Editing a nanobody against an HPF/RaiA family protein

The target was an HPF/RaiA family ribosome-associated protein from Actinomycetes, with this sequence: MSGTEIGPTGTLEERLRLGVGFAAADRLRVLGALSALAPHLSGWEHDQVDLEVSLKDTGGTDQKVTLQAWLAGRAHLVATSHERDLDHALADVRKDLIRQIEGERSRREPRERRKTRKRTT

The starting binder was a nanobody, numbered here straight along its chain: QVQLVETGGGLVQPGGSLKLSCAASGSISNFNAMGWYRQAPGKQRELVATMTEGIGGSSEDSVKGRFTISRDNAKNTVYLQMNSLKPEDTAVYYCNAYDSSNFNGQYWGQGTQVTVSS

Modelled complex:
Amino acid sequence: MSGTEIGPTGTLEERLRLGVGFAAADRLRVLGALSALAPHLSGWEHDQVDLEVSLKDTGGTDQKVTLQAWLAGRAHLVATSHERDLDHALADVRKDLIRQIEGERSRREPRERRKTRKRTT
Amino acid sequence: QVQLVETGGGLVQPGGSLKLSCAASGSISNFNAMGWYRQAPGKQRELVATMTEGIGGSSEDSVKGRFTISRDNAKNTVYLQMNSLKPEDTAVYYCNAYDSSNFNGQYWGQGTQVTVSS
């Protein structure tokens, strides 16, 4: 483990905000569901990352989970899911955001060119 | 079918200690997050401590320095060491675990009562 004082999982824990639709009691659930996102944030310092997850129309026919990311040097990233099962919706937005993060990185800097060995799962 | 079973609750005097355990039974996925919530009468359930894969253990500010979470991954068991207990720690303590790999998500135990009273 290389020696920065803020690792990727520490960044997720500190910079993820629960927005509308999620209560403080949902925090373990949300962190558990989104934890695989953490290694993909390693390209940014702690203060360069802001994340928010929110939930509209809880339990209704238009239920939507939105995961947003503001990463320094990147356009605003947004992932949404209408899955009725909240845990599936959280997994969807996690996977979508990871794909957006890694897809844009691959386009700008073709694979394995410049020391981005810490991509994960 | 996974079940979470809490043990270690009870009656203790202020300043005392308890250690809560939460063991998972049944056919088990690896939980990527486990932790403890508590609920006092008439209050909302609140997070106490979490153990998250890749992060380690963390305690909420109201119990930081007094409560320590730990985990035995081989047994799928999480512990909460509770020291310097105060009457305001009186609550039902619930184990909570999350398994992102199977999309069933969240599991809860039945709770164990902790009472801090002289």

All structures and binding effects described here were computed rather than measured, so however plausible, they remain predictions.

The first step examined G54Y in the binder's CDR2, where the glycine backbone formed a hydrogen bond with target T9. Predicted binding was enhanced, and the variant became the running best. The binder shifted, with Y54 lying against target S35, A38 and P39, and binder T52 replaced S58 as the hydrogen-bond partner of target E13. The ring probably helped by covering a helical surface that glycine, having no side chain, could not reach.

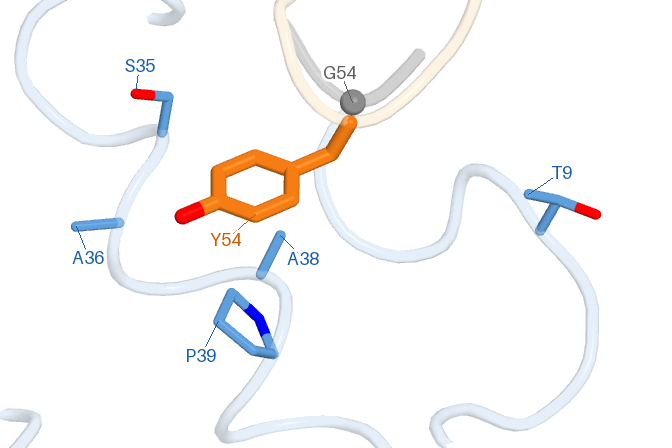
The G54Y edit, with the old residue in gray, the new one in orange, and target T9, S35, A36, A38 and P39 in blue. Each close-up shows one of several predicted models, with close polar atoms joined by dashes; the text counts only contacts that most of the models share.

Next came G35A in CDR1, at a glycine that only grazed target L28. With this edit, affinity was expected to fall sharply, and glycine was kept. The variant could not be placed on the target with confidence. There may have been no room for even a methyl group so close to L28.

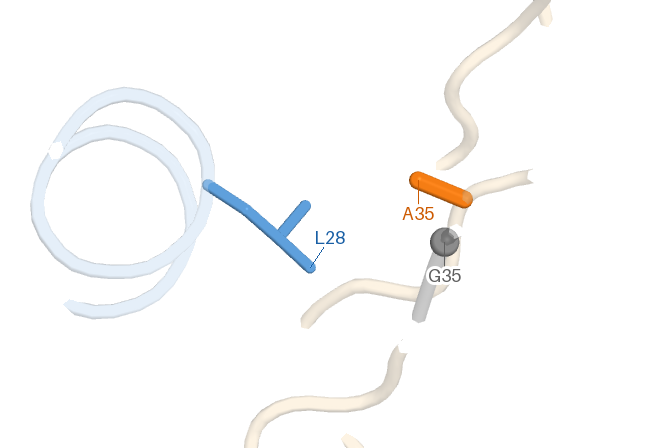
The G35A edit, shown with target L28.

Y54M exchanged the CDR2 tyrosine resting on target S35, A38 and P39 for methionine. Per the model, this severely impaired recognition of the target, so tyrosine stayed. No reliable bound arrangement emerged. A flexible hydrophobic chain was apparently a poor substitute for a broad, rigid ring.

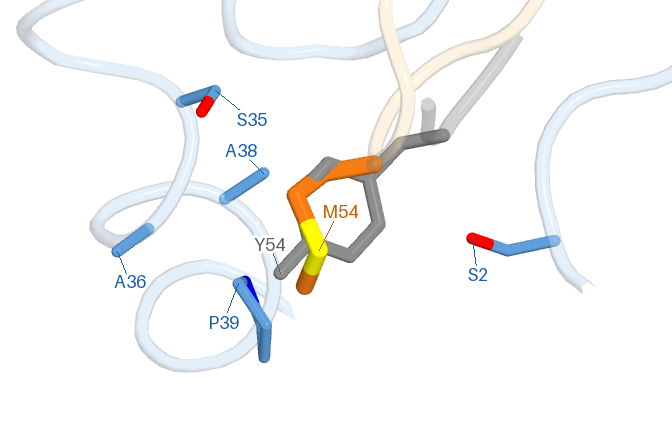
The Y54M edit, with target S2, S35, A36, A38 and P39.

In CDR3, F103I replaced a phenylalanine that leaned on target H88. For the binder carrying it, predicted association was disfavored relative to the running best, and the edit was dropped. Isoleucine only brushed target D87, and the binder moved, losing the hydrogen bonds from its N32 to target S35 and from its T52 to target E13. The ring's contact with histidine may have steadied the wider interface.

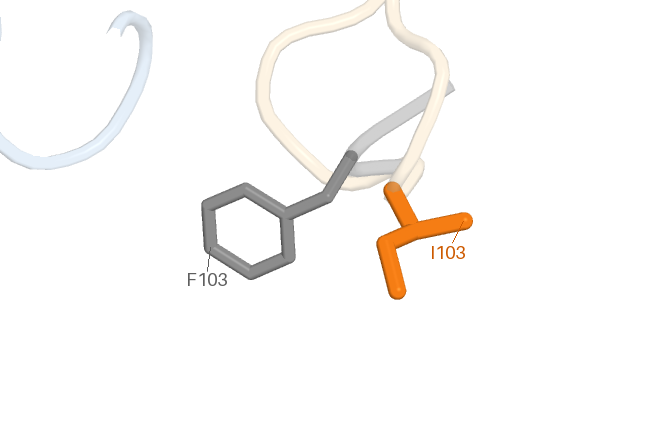
The F103I edit, with the old binder laid onto the new pose and no target residue near enough to draw.

The next step concerned Q106N, which shortened a CDR3 side chain lying against target R29. It helped modelled binding and joined G54Y in the running best. N106 still met R29, but the binder settled differently, and its framework Y37 gained a hydrogen bond to the backbone of target R27. The shorter amide plausibly helped by allowing this adjustment.

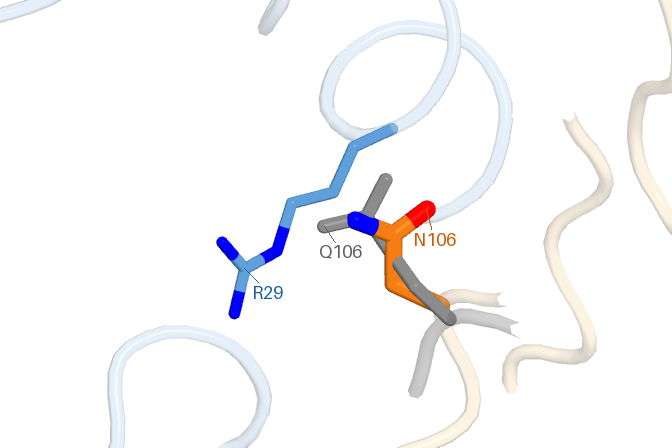
The Q106N edit, shown with target R29.

Y54L was then examined, at a tyrosine that by now covered target S35, A36, A38 and P39. Predicted binding was greatly diminished, and the running best stood. Leucine reached S35 and A38 but gave up A36 and P39. Together with the methionine result, this suggested that the patch called for the reach and flat face of a ring, beyond simple hydrophobicity.

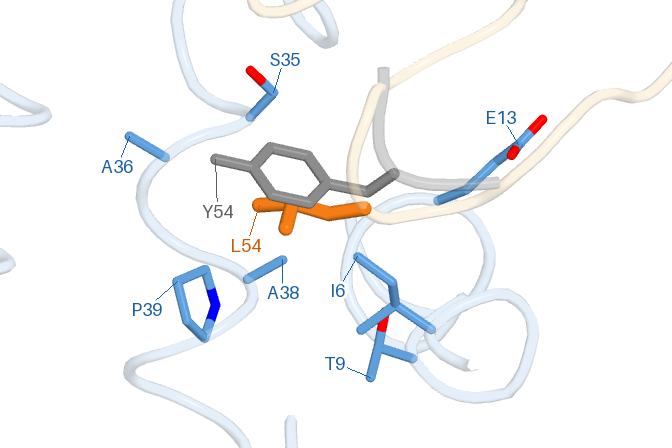
The Y54L edit, with target I6, T9, E13, S35, A36, A38 and P39.

N106W put tryptophan in place of the CDR3 asparagine beside target R29. With this replacement, computed affinity dropped steeply, so asparagine remained. Tryptophan still touched R29, and in a shifted pose binder T50 and I55 gained contact with target L28 and G10, respectively. However, binder Y37 lost its bond to the target's R27 backbone, and binder Y98 lost both its contact with R29 and its bond to target D87. The bulky ring seemed to disturb more valuable interactions than it created.

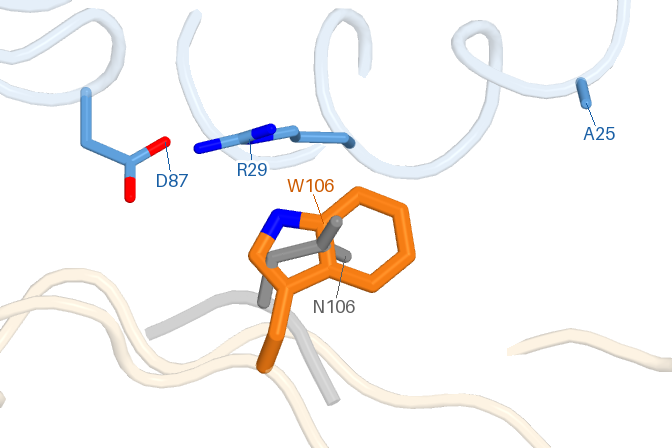
The N106W edit, with target A25, R29 and D87.

N96L changed a CDR3 asparagine that sat against target L28. In the model, recognition was badly impaired, and the edit was set aside. No dependable pose was available to show why. Although leucine might seem a natural partner for another leucine, its greater bulk may not have fitted where the small, flat amide did.

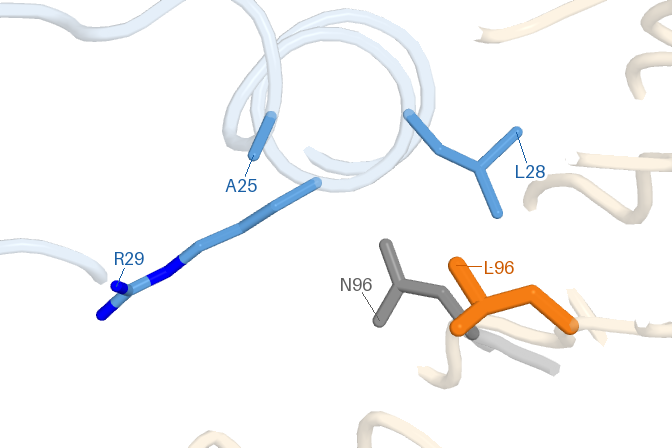
The N96L edit, with target A25, L28 and R29.

T52V swapped a hydroxyl for a methyl group on the CDR2 threonine that touched and hydrogen-bonded to target E13. For this variant, predicted association was favored over the running best, and the edit was carried forward with G54Y and Q106N. V52 nestled against target L31, while binder N32 regained a hydrogen bond to the backbone of target G32 and binder T50 regained contact with target L28. Hydrophobic packing probably outweighed the lost bond to E13, for which water could compete.

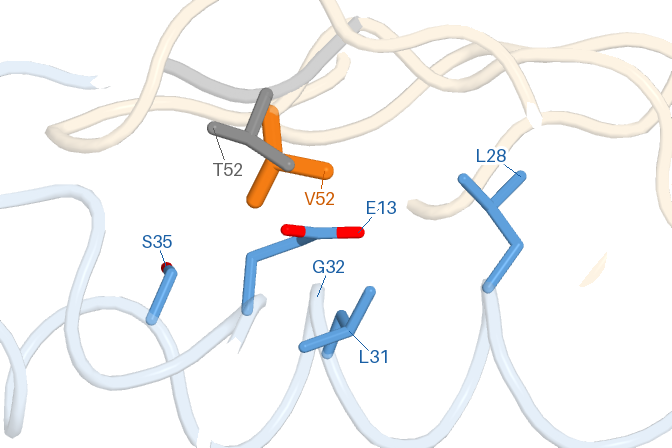
The T52V edit, with target E13, L28, L31, G32 and S35.

Attention then passed to G105Y, at a CDR3 glycine in marginal contact with target D87. It made little difference to predicted binding and was not retained. The tyrosine found no lasting partner on the target. Binder N104 picked up contact with D87 while binder F103 lost target H88, changes that may have offset each other.

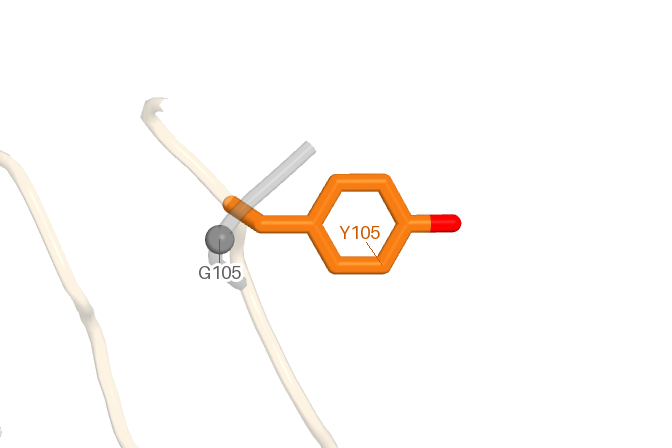
The G105Y edit, with no target residue close enough to appear.

The following step examined S58G, removing a CDR2 side chain that only skimmed target E13. Modelled binding was essentially unaffected, and serine stayed. Glycine made no persistent contact, suggesting that the serine had been contributing little by this stage.

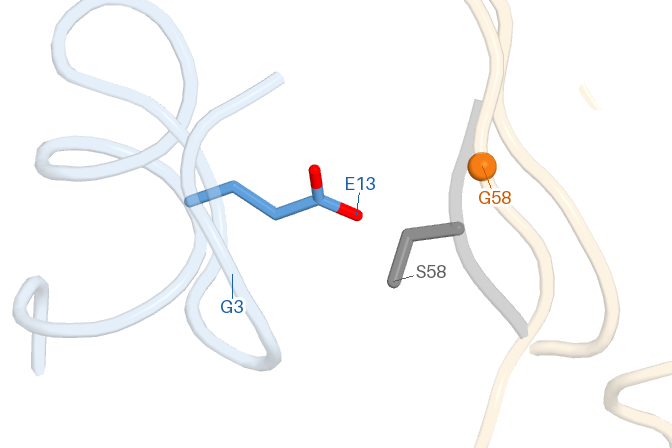
The S58G edit, with target G3 and E13.

G105S gave a small polar side chain to the CDR3 glycine at the fringe of target D87. In this case, affinity was expected to stay about level, and the running best was unchanged. Serine touched D87 just as lightly. Since neither a large nor a small replacement mattered much, the position probably lay outside the core of the interface.

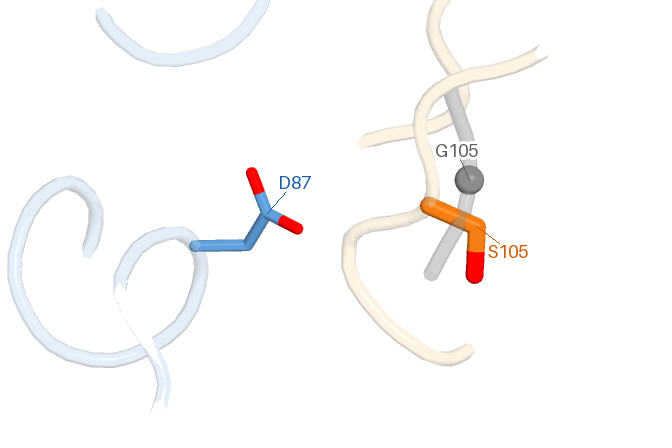
The G105S edit, shown with target D87.

N32Y replaced a CDR1 asparagine that lay against target G32 and hydrogen-bonded to its backbone and to target S35. Per the model, recognition suffered greatly, so asparagine was retained. Tyrosine made only glancing contact with G32. Binder Y98 also lost its bond to target D87, and relief of a like-charge approach between binder E60 and target E13 did not compensate. A compact amide apparently suited the close approach that a glycine allows on a helix.

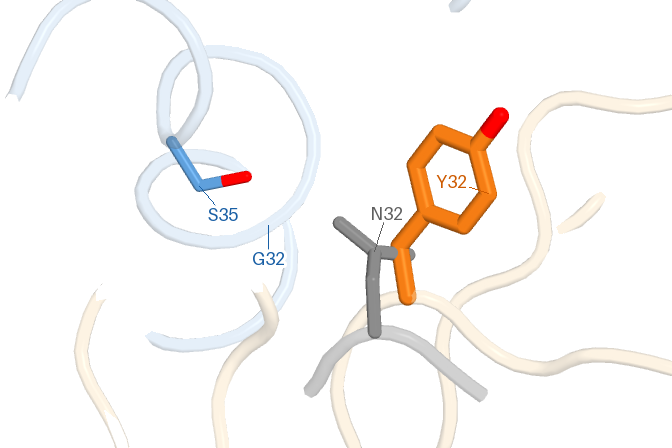
The N32Y edit, with target G32 and S35.

S59N altered a CDR2 serine with no consistent target contact. For the binder carrying it, computed association was on par with the running best, and the edit was not adopted. Asparagine brushed target M1 and S2, but such light contact with a chain end, which is often mobile, probably offered little.

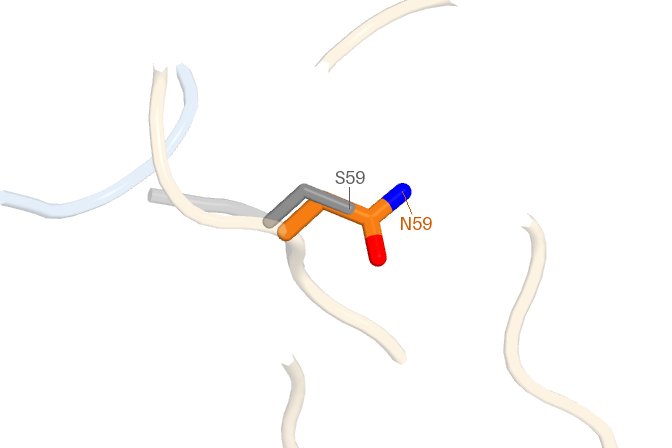
The S59N edit, with no target residue near enough to show.

Next to consider was S58Y, at the CDR2 serine lightly touching target E13. It left predicted binding much as it was, and serine again stayed. Tyrosine pressed against E13, but binder I55 lost its own contact with that residue. One contact seemed simply to have replaced another.

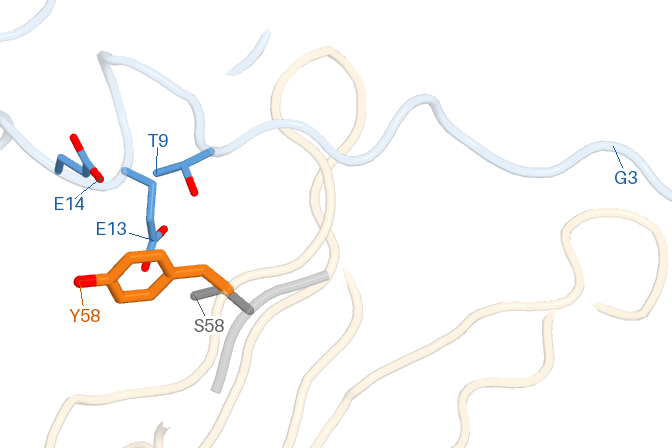
The S58Y edit, with target G3, T9, E13 and E14.

V52E was examined at the CDR2 valine resting on target L31. Predicted binding was strongly diminished, and valine was kept. The model found no trustworthy placement for this variant. Glutamate would likely have paid a price for bringing a charge against leucine, and it may also have been repelled by target E13.

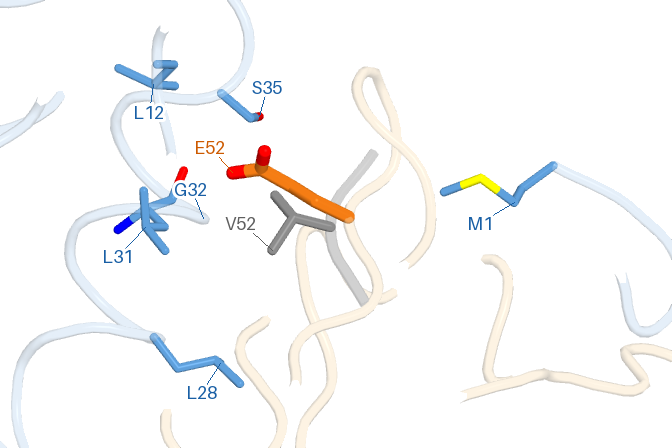
The V52E edit, with target M1, L12, L28, L31, G32 and S35.

A33Q lengthened the binder's CDR1 alanine, whose methyl group met target L28. With glutamine there, affinity was expected to decrease greatly, and the edit was discarded. The bound pose was uncertain, but crowding was a reasonable inference, since enlarging binder G35 and N96, also next to L28, had fared similarly.

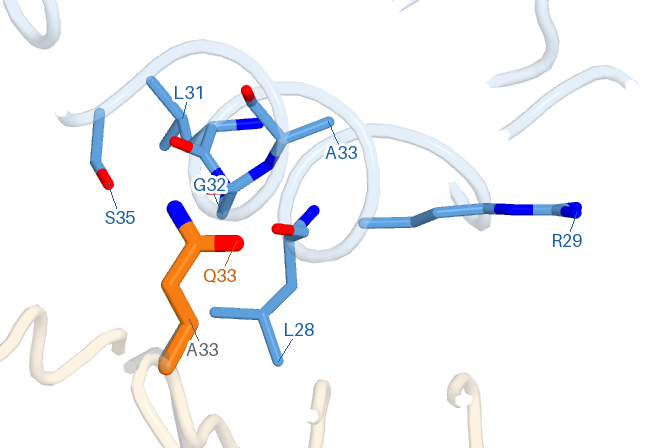
The A33Q variant laid onto the earlier design's pose, with target L28, R29, L31, G32, A33 and S35.

Y98P replaced a CDR3 tyrosine that spanned target R29, G32, A33 and D87 and hydrogen-bonded to D87. According to the model, recognition was impaired, so tyrosine remained. Proline touched only target L28 and R29. Its small ring lacked both the reach and the hydroxyl of tyrosine, which probably accounted for the decline.

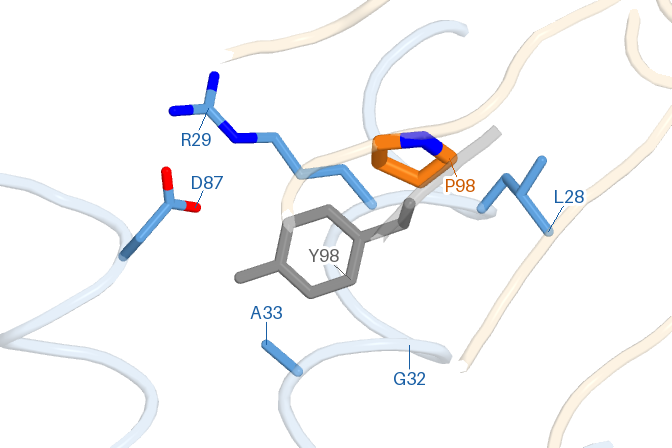
The Y98P edit, with target L28, R29, G32, A33 and D87.

V52P introduced proline in place of the CDR2 valine adjoining target L31. For this binder, predicted association was heavily disfavored relative to the running best, and valine stayed. No convincing complex was obtained. Although nonpolar, proline restricts the backbone and removes its amide hydrogen, so it may have distorted CDR2.

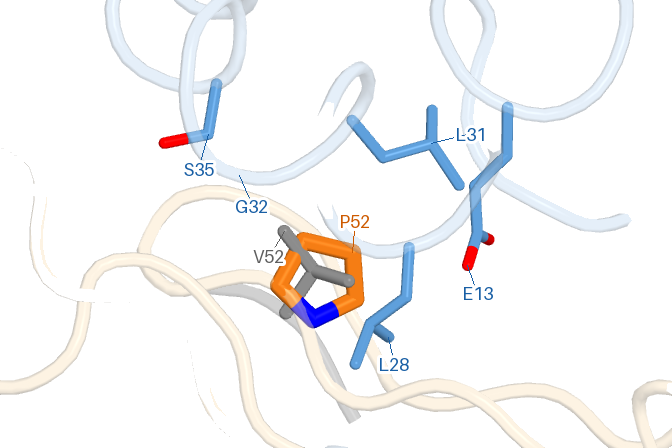
The V52P edit, with target E13, L28, L31, G32 and S35.

The best design overall carried G54Y, Q106N and T52V, had a confidently modelled interface, and was predicted to bind far better than the starting nanobody. Its sequence was: QVQLVETGGGLVQPGGSLKLSCAASGSISNFNAMGWYRQAPGKQRELVATMVEYIGGSSEDSVKGRFTISRDNAKNTVYLQMNSLKPEDTAVYYCNAYDSSNFNGNYWGQGTQVTVSS

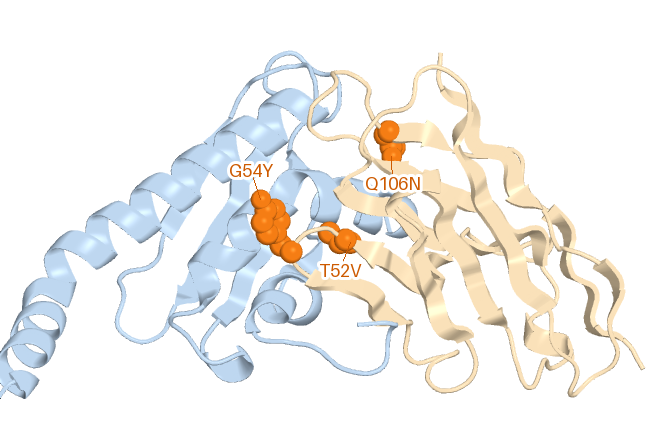
The whole final complex, with the target in pale blue, the binder in pale orange, and side chains that differ from the start as orange spheres.

The predictions favored a binder fitted closely to the target's helical surface from A25 to P39. At the center, target L28 was surrounded by binder A33, Y37, T50 and N96, with Y37 also hydrogen-bonding to the target backbone. Compact residues were preferred at binder positions 33 and 96, as was glycine at 35. Short amides suited position 32, bonding to target G32 and S35, and position 106, beside target R29, while a small branched hydrophobe suited position 52 against target L31. Aromatic rings were favored at position 54 over target S35, A36 and P39, at 98 between target R29 and D87, and at 103 against target H88.

The edits tried at binder positions 58, 59 and 105 made little predicted difference. What the predictions discouraged was added bulk around target L28, large rings at binder positions 32 and 106, a negative charge or proline at 52, and the loss of the aromatic side chains at 54, 98 and 103.